Picture a leucine on a strand of our target, with a glutamate two places before it and an arginine two places after: a greasy side chain between opposite charges. The protein is UPF0102 protein H0T91_12725, from Actinomycetes, and our binder is a nanobody.

Here is the target: MADGGTGRVGRGADGYVPGPHRPGRQEVGALGEDLAVAELEQQGMEILARNWRCKMGEIDIVALEAAGERRTLVFCEVKCRTGLAFGLPLESITHAKLRKLRHLAAHWLVTQQVHAQDIRLDAIGVVMLPGEPPALTHVRGIG

And here is the starting design: QVQLQESGGGLVQPGGSLRLSCAASGTTVSRSAMGWYRQAPGKERELVASIYSSGTTKYAESVEGRFTISRDNVKNTLYLQMNSLKPEDTAMYYCRDKLRGSWGQGTQVTVSS

A model of the two together, with the target as the first chain:
Amino acid sequence: MADGGTGRVGRGADGYVPGPHRPGRQEVGALGEDLAVAELEQQGMEILARNWRCKMGEIDIVALEAAGERRTLVFCEVKCRTGLAFGLPLESITHAKLRKLRHLAAHWLVTQQVHAQDIRLDAIGVVMLPGEPPALTHVRGIG
Amino acid sequence: QVQLQESGGGLVQPGGSLRLSCAASGTTVSRSAMGWYRQAPGKERELVASIYSSGTTKYAESVEGRFTISRDNVKNTLYLQMNSLKPEDTAMYYCRDKLRGSWGQGTQVTVSS
């Protein structure tokens, strides 16, 4: 049974005054991750971890993609930009970053003892330009 | 084997509060992805709130600001504090361990004058 859920896009009703707002870097990262989570959930994935940390680093999102009896664990890196001065978000994913994510994924699997037929590394780029809806790019299978 | 036992449901007037509990065994709530779901008559089960091992939480838009998910690592128990309850919150509420795919039996919440 896949549980659908909706993420919340960085805005709440309590204490927040609508209007132009320039979020800080931590707020931008959190909003971008919320949008990435919502995108994965809209695709039918169940989120199993967010911001999981160990001694070797951090995994942004771990999700489960189920198609019938085939279960794929998806380890997803999220890159967020509020401008394009440094290129598109996903252009910054290097071979070294992919190798690290692969090691983190292996470590997660051992510690959590979760079963899946397949493992996949994904990336989601989020571009948030003023006055425009966020733009997301989801690349399935980056490593 | 994961076992999840919900409690704390009941009948409450609009505007009232309830706290649901989910005692867990066979899993460690602080190291898992835990959630509360609900199912109203004639509707599909929907996510109400999640808490991940990192402490990150997520809420359905319909309950944001009124409900709070939390956990007690010593008691290995998941909670849902529900404030400002409305008739539309009436449903069977379920605890879930998302990593293991396990569900509790549910506890009924009824909001009625």

We number residues sequentially along each chain, without an antibody numbering scheme. Every structure and every change in binding here is a computational prediction, not an observation.

That leucine is the target's Leu48, and the binder's Ala33, Tyr52 and Leu99 gather around it. We begin with this design as the current lead.

## Step 1: Position 58

For the Lys58→Leu variant, the interface with the target is predicted to bind worse. In the binder's CDR2, Lys58 forms a salt bridge with Glu41 on a target helix. With leucine there, the model cannot place the binder reliably. A greasy side chain probably suits these charged surroundings poorly.

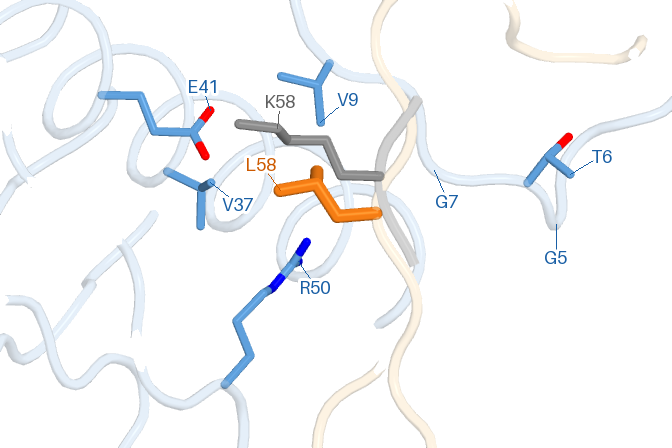
Lys58→Leu near the target's Glu41 and Arg50, with the old side chain gray, the new one orange and target residues blue. Here and below, any dashes link polar atoms that lie close in one sampled model; the discussion ignores those that don't recur across predictions.

## Step 2: Positions 96 and 99

By the model's reckoning, Arg96→Trp with Leu99→Gln makes a far weaker binder than the current lead. In CDR3, Arg96 pairs with the target's Glu46, while Leu99 nestles against its Leu48, Trp108, Gln112 and Val114. No dependable pose emerges. We remove a charge and make a hydrophobic contact polar, and either could be responsible.

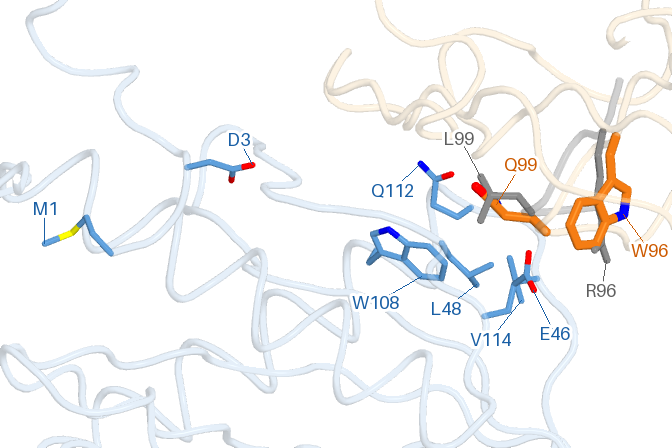
Arg96→Trp and Leu99→Gln with the target's Glu46, Leu48 and Trp108.

## Step 3: Positions 33, 54 and 57

Ala33→Pro, Ser54→Asn and Thr57→Tyr together are predicted to enhance affinity. Pro33 in CDR1 keeps alanine's contact with the target's Leu48. In CDR2, Ser54 hydrogen-bonds to the backbone of target Arg50, and Asn54 extends this to the backbone of Asn51. Position 57 makes no lasting contact either way.

The binder shifts: its Leu99 backbone gains a hydrogen bond to target Arg71, and its Thr56 stops resting on Arg50. We cannot divide the credit, but all three changes carry forward as the current lead.

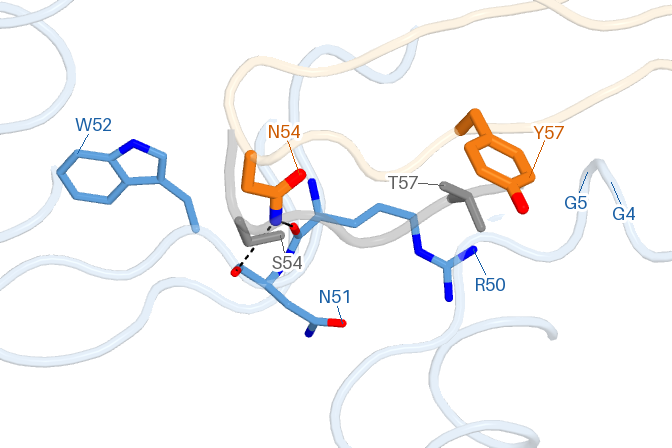
Ser54→Asn and Thr57→Tyr with the target's Arg50, Asn51 and Trp52.

## Step 4: Positions 57, 59 and 101

With Tyr57→Ala, Tyr59→Phe and Gly101→Leu, modelled binding is worse. Positions 57 and 59 stay out of steady contact, while Leu101 in CDR3 newly reaches the target's Leu64 and Arg71. Meanwhile, binder Asn54 loses its bond to the Arg50 backbone, Leu99 leaves Val114, and Lys58 approaches the like-charged Arg50. Those costs may outweigh the new packing.

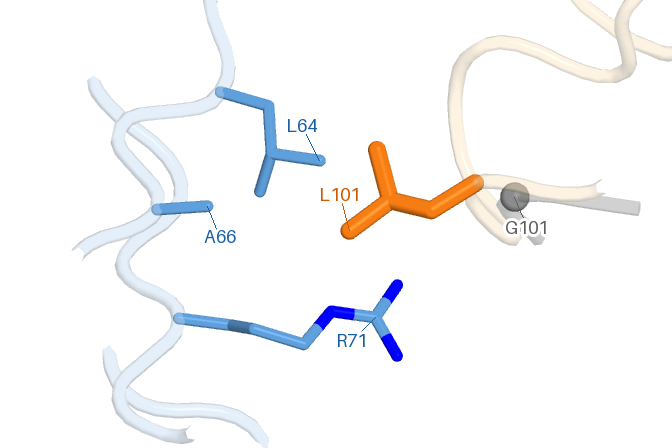
Gly101→Leu with the target's Leu64 and Arg71.

## Step 5: Positions 32 and 99

The model rates Ser32→Arg with Leu99→Val a weaker binder than the current lead. Where serine only grazes the target's Gln112, Arg32 in CDR1 hydrogen-bonds to its backbone. The shorter Val99 keeps the backbone bond to Arg71 but gives up leucine's hydrophobic packing, a plausible cause.

Elsewhere, binder Ser53 gains hydrogen bonds to target Leu48 and Trp108, but Lys98 and Arg100 lose theirs, and Arg96 nears the like-charged Arg71.

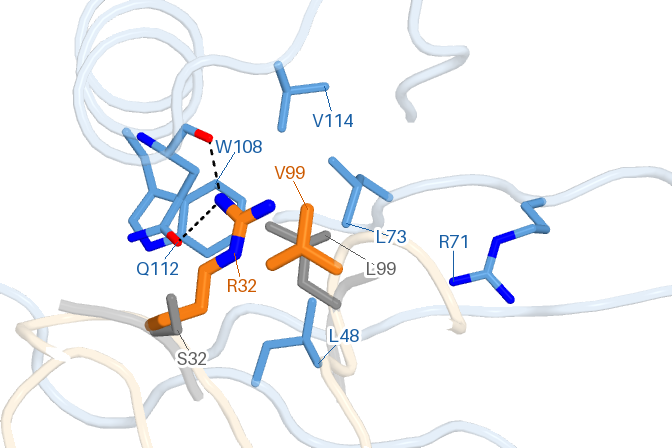
Ser32→Arg and Leu99→Val with the target's Leu48, Trp108 and Gln112.

## Step 6: Position 54

Asn54→Leu is predicted to reduce affinity sharply. Asparagine hydrogen-bonds to the target backbone at Arg50 and Asn51. Leucine's side chain cannot, and it settles against the target's Trp52 and Arg53 as the binder moves. In this setting, the packing seems a poor trade for the backbone bonds.

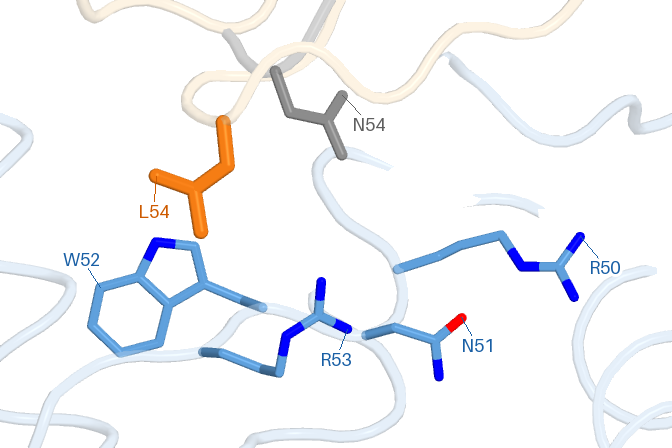
Asn54→Leu with target residues Arg50 through Arg53.

## Step 7: Positions 98 and 99

For Lys98→Asn with Leu99→Tyr, the computed interface binds far worse. In the current lead, binder Lys98 lies against the target's Glu46 and hydrogen-bonds to the Ile47 backbone, and Leu99 occupies the hydrophobic patch. The variant's placement is uncertain. Asparagine lacks lysine's reach and charge, and tyrosine may be too bulky.

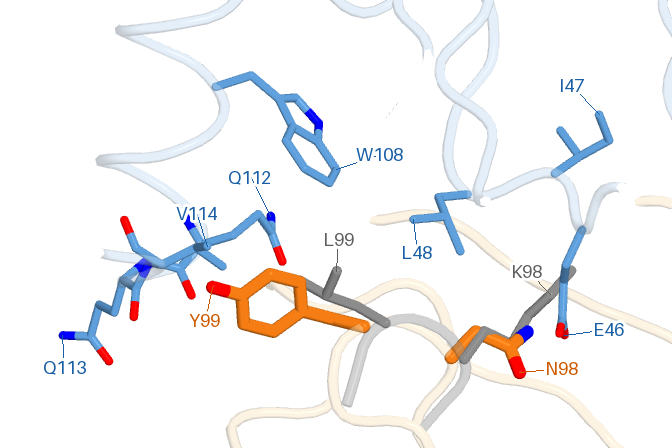
Lys98→Asn and Leu99→Tyr, laid onto the earlier design's pose, with the target's Glu46, Ile47 and Trp108.

## Step 8: Position 57

By the model's estimate, Tyr57→Leu binds about as well as the current lead. Neither side chain holds on to the target. The pose moves, and binder Ser53 gains hydrogen bonds to the target's Leu48 backbone and Trp108, without evident benefit. The aromatic ring looks dispensable, though Tyr57 stays.

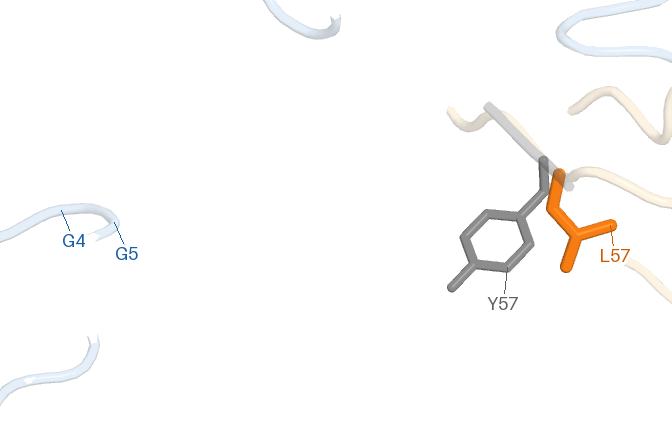
Tyr57→Leu with the target's Gly4 and Gly5.

## Step 9: Positions 52, 59 and 99

Tyr52→Val, Tyr59→Phe and Leu99→Tyr bring a large predicted loss of affinity. The binder's Tyr52 lies along the target strand from Ile47 to Arg50, while Tyr59 has no stable contact. The model finds no convincing arrangement for the variant. Shrinking the ring at 52 and enlarging Leu99 are both suspects.

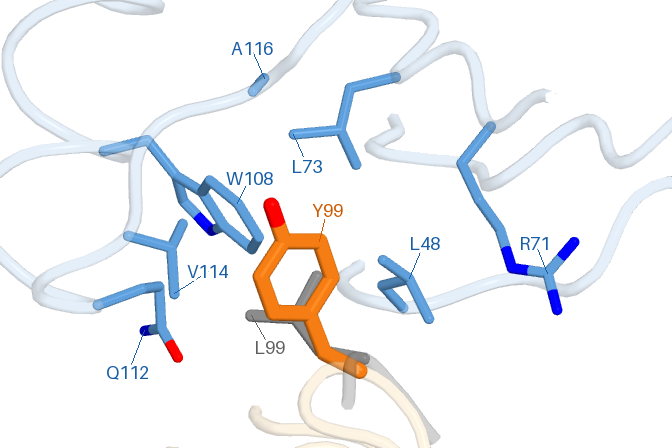
Leu99→Tyr with the target's Leu48, Leu73, Trp108 and Val114.

## Step 10: Position 101

With Gly101→Ile, the interface is expected to bind worse. Isoleucine reaches the target's Leu64 and Arg71, which glycine does not, but the binder shifts and its Leu99 backbone loses the bond to Arg71. Alongside step 4, this suggests that bulk here disturbs more than it adds.

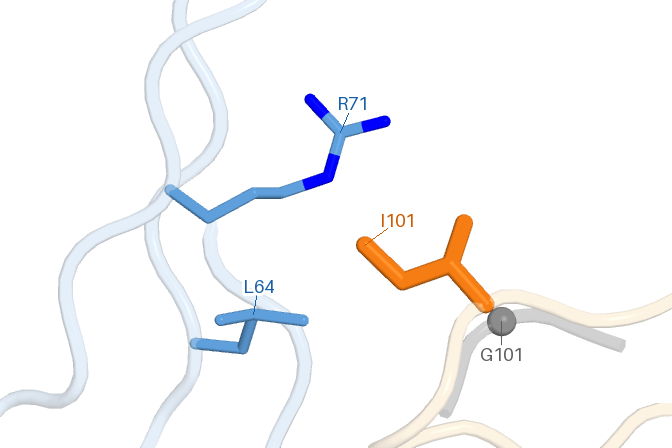
Gly101→Ile with the target's Leu64 and Arg71.

## Step 11: Positions 53 and 98

The model judges Ser53→Arg with Lys98→Ser a much weaker binder than the current lead. Ser53 only brushes the target's Trp52, whereas Lys98 engages Glu46 and the Ile47 backbone. There is no trustworthy pose to inspect. Arginine might crowd the interface, or serine might fall short of lysine's partners.

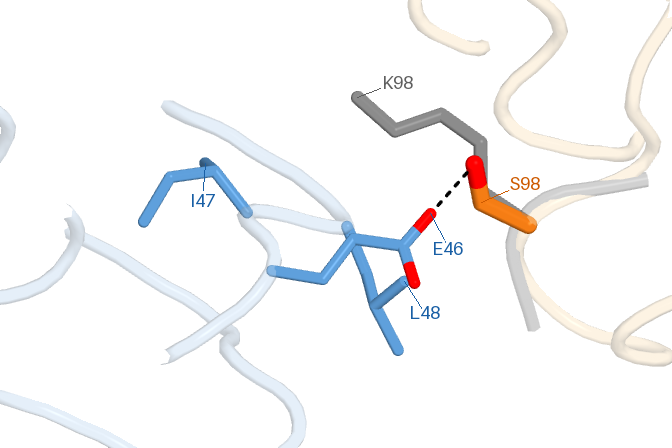
Lys98→Ser with the target's Glu46, Ile47 and Leu48.

## Step 12: Positions 31, 33 and 58

Arg31→Val, Pro33→Gln and Lys58→Ala are predicted to weaken affinity greatly. The original residues supply, respectively, a backbone hydrogen bond to the target's Gln112, packing against Leu48 and the salt bridge to Glu41. With all three replaced, the docking is too uncertain to assign blame.

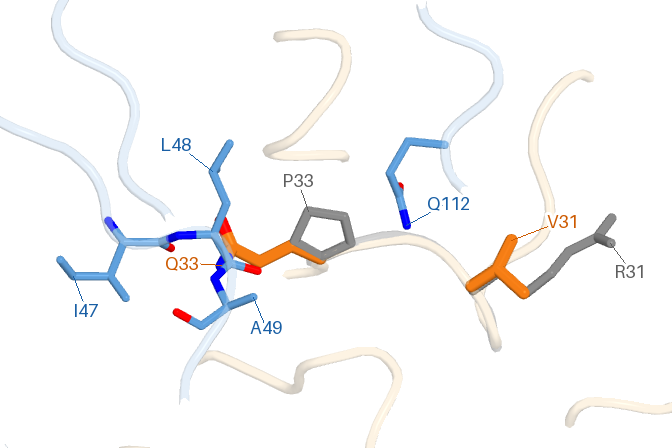
Arg31→Val and Pro33→Gln, laid onto the earlier design's pose, with the target's Leu48 and Gln112.

## Step 13: Position 58

For Lys58→Asp, the modelled interface binds better. The binder shifts, exchanging lysine's salt bridge with target Glu41 for aspartate's bridges with Arg8 and Arg50. Recall that leucine fares worse here. The position seems to want a charge, and the nearby arginines appear to favor a negative one. Asp58 joins the current lead.

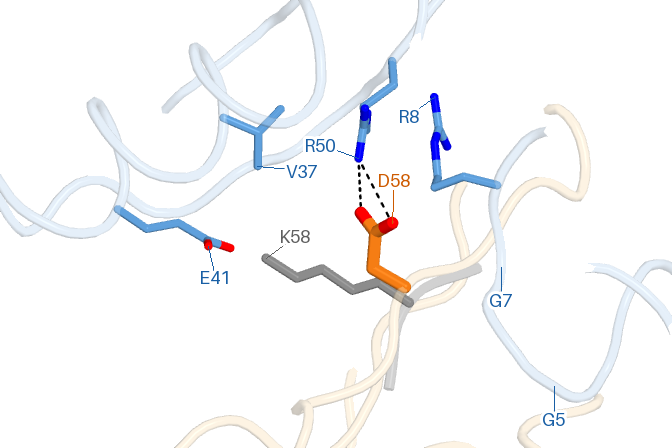
Lys58→Asp with the target's Arg8, Glu41 and Arg50.

## Step 14: Position 33

By the model's reckoning, Pro33→Val is a far weaker binder than the current lead. Both residues touch the target's Leu48, but with valine the pose moves, and the backbones of binder Arg31 and Leu99 lose their bonds to Gln112 and Arg71. Since alanine also fits here, valine's branched shape may be the trouble.

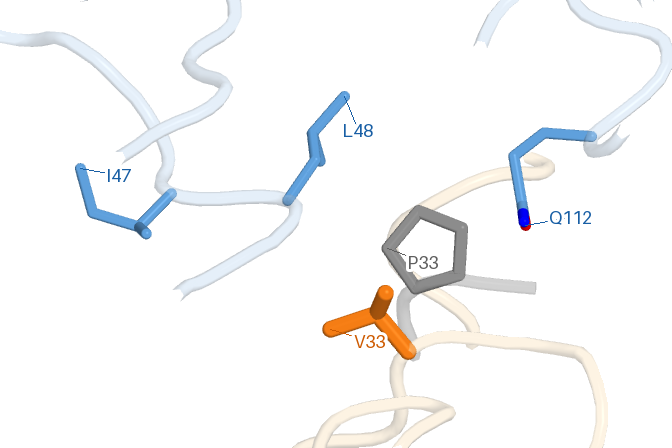
Pro33→Val with the target's Ile47, Leu48 and Gln112.

## Step 15: Positions 33 and 52

Pro33→Ile with Tyr52→Leu causes a steep fall in predicted affinity. Both original residues press on the target's Leu48, and the model cannot settle on a pose without them. The replacements are hydrophobic, so shape probably matters: isoleucine branches like valine, and leucine lacks tyrosine's flat face.

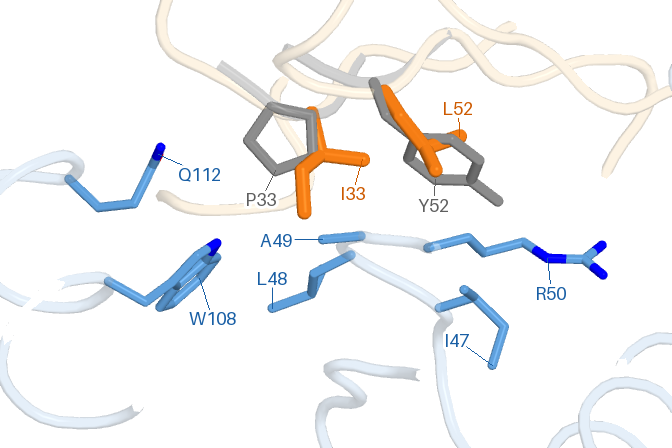
Pro33→Ile and Tyr52→Leu, laid onto the earlier design's pose, with target residues Ile47 through Arg50.

## Step 16: Positions 54 and 56

For Asn54→Leu with Thr56→Asn, the interface is predicted to bind better. Leu54 again gives up the backbone bonds and rests on the target's Trp52. This time, as the pose adjusts, Asn56 hydrogen-bonds to the backbone of Arg50, which Thr56 scarcely reaches.

Compare step 6: asparagine at 56 may take over the backbone bond, freeing position 54 to pack. But Asp58 is also present now, so we cannot credit Asn56 alone. Both changes enter the current lead.

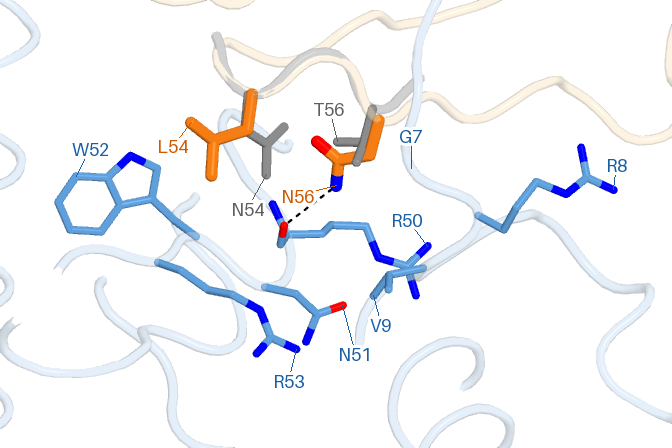
Asn54→Leu and Thr56→Asn with the target's Arg50, Asn51 and Trp52.

## Step 17: Positions 52, 53 and 99

The model finds Tyr52→Val, Ser53→Asn and Leu99→Pro a much weaker binder than the current lead. Val52 loses tyrosine's contact with target Arg50. Asn53, replacing a marginal contact, meets Ala49 and bonds to the Arg50 backbone. Pro99 keeps Leu48 and Arg71, but trades Trp108 and Gln112 for Val114.

In the shifted pose, binder Leu54 leaves Trp52, Lys98 loses its salt bridge with Glu46, and Asp58 nears the like-charged Glu41. Fresh packing by Arg96 and Lys98 apparently cannot compensate.

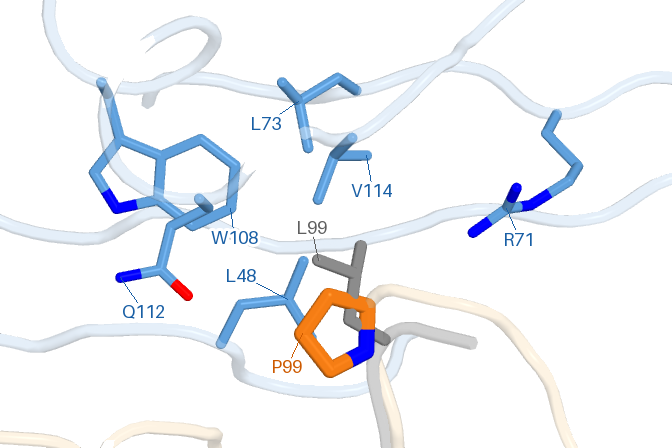
Leu99→Pro with the target's Leu48, Trp108, Gln112 and Val114.

## Step 18: Position 96

Arg96→Tyr is predicted to be strongly affinity-reducing. Arginine's salt bridge with the target's Glu46 disappears, tyrosine hardly meets that residue, and the binder shifts. This change comes alone, so we have good reason to infer that the charge pair matters, which also fits step 2.

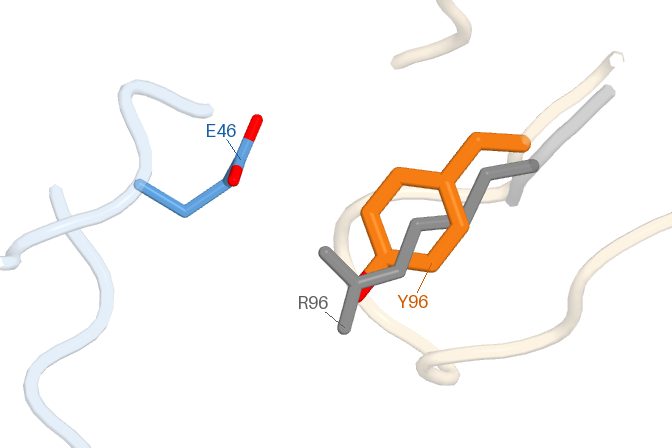
Arg96→Tyr with the target's Glu46.

The best design overall is the one from step 16, carrying Pro33, Leu54, Asn56, Tyr57 and Asp58. Its interface is modelled with confidence, and it is predicted to bind far better than the starting design.

Here is its sequence: QVQLQESGGGLVQPGGSLRLSCAASGTTVSRSPMGWYRQAPGKERELVASIYSLGNYDYAESVEGRFTISRDNVKNTLYLQMNSLKPEDTAMYYCRDKLRGSWGQGTQVTVSS

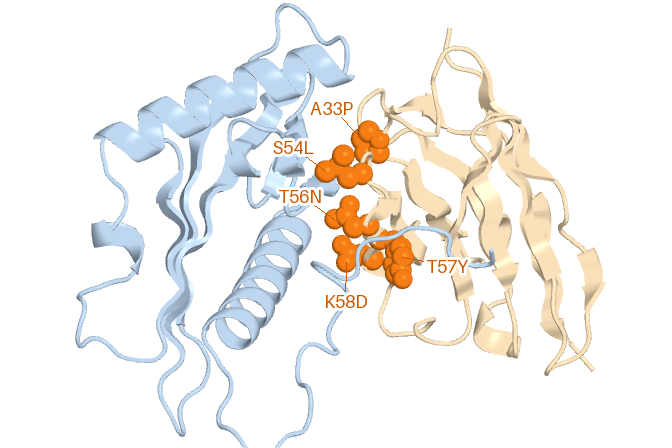
The final complex, with the target pale blue, the binder pale orange and side chains that differ from the start as orange spheres.

So what does this target want? Around its Leu48, the predictions favor a compact proline at binder position 33, a broad tyrosine at 52, and a leucine at 99 that also reaches Trp108 and Gln112. The evidence for those last two comes only from combined changes.

On either side, they favor complementary charges. The binder's Arg96 and Lys98 meet target Glu46, helped by a hydrogen bond from framework Tyr37, while Asp58 meets Arg50. Hydrogen bonds involving backbone complete the fit: binder Asn56 to Arg50, Lys98 to Ile47, Leu99 to Arg71, and Arg31 and Arg100 to Gln112. Leucine at 54 is favored against target Trp52 in the company of Asn56 and Asp58, and position 57 looks tolerant.

The predictions argue against branched side chains at 33, bulk at 101, an aromatic in place of Arg96, and a greasy residue at 58. Above all, they favor new packing only when the charge pairs and backbone bonds around it are kept or replaced.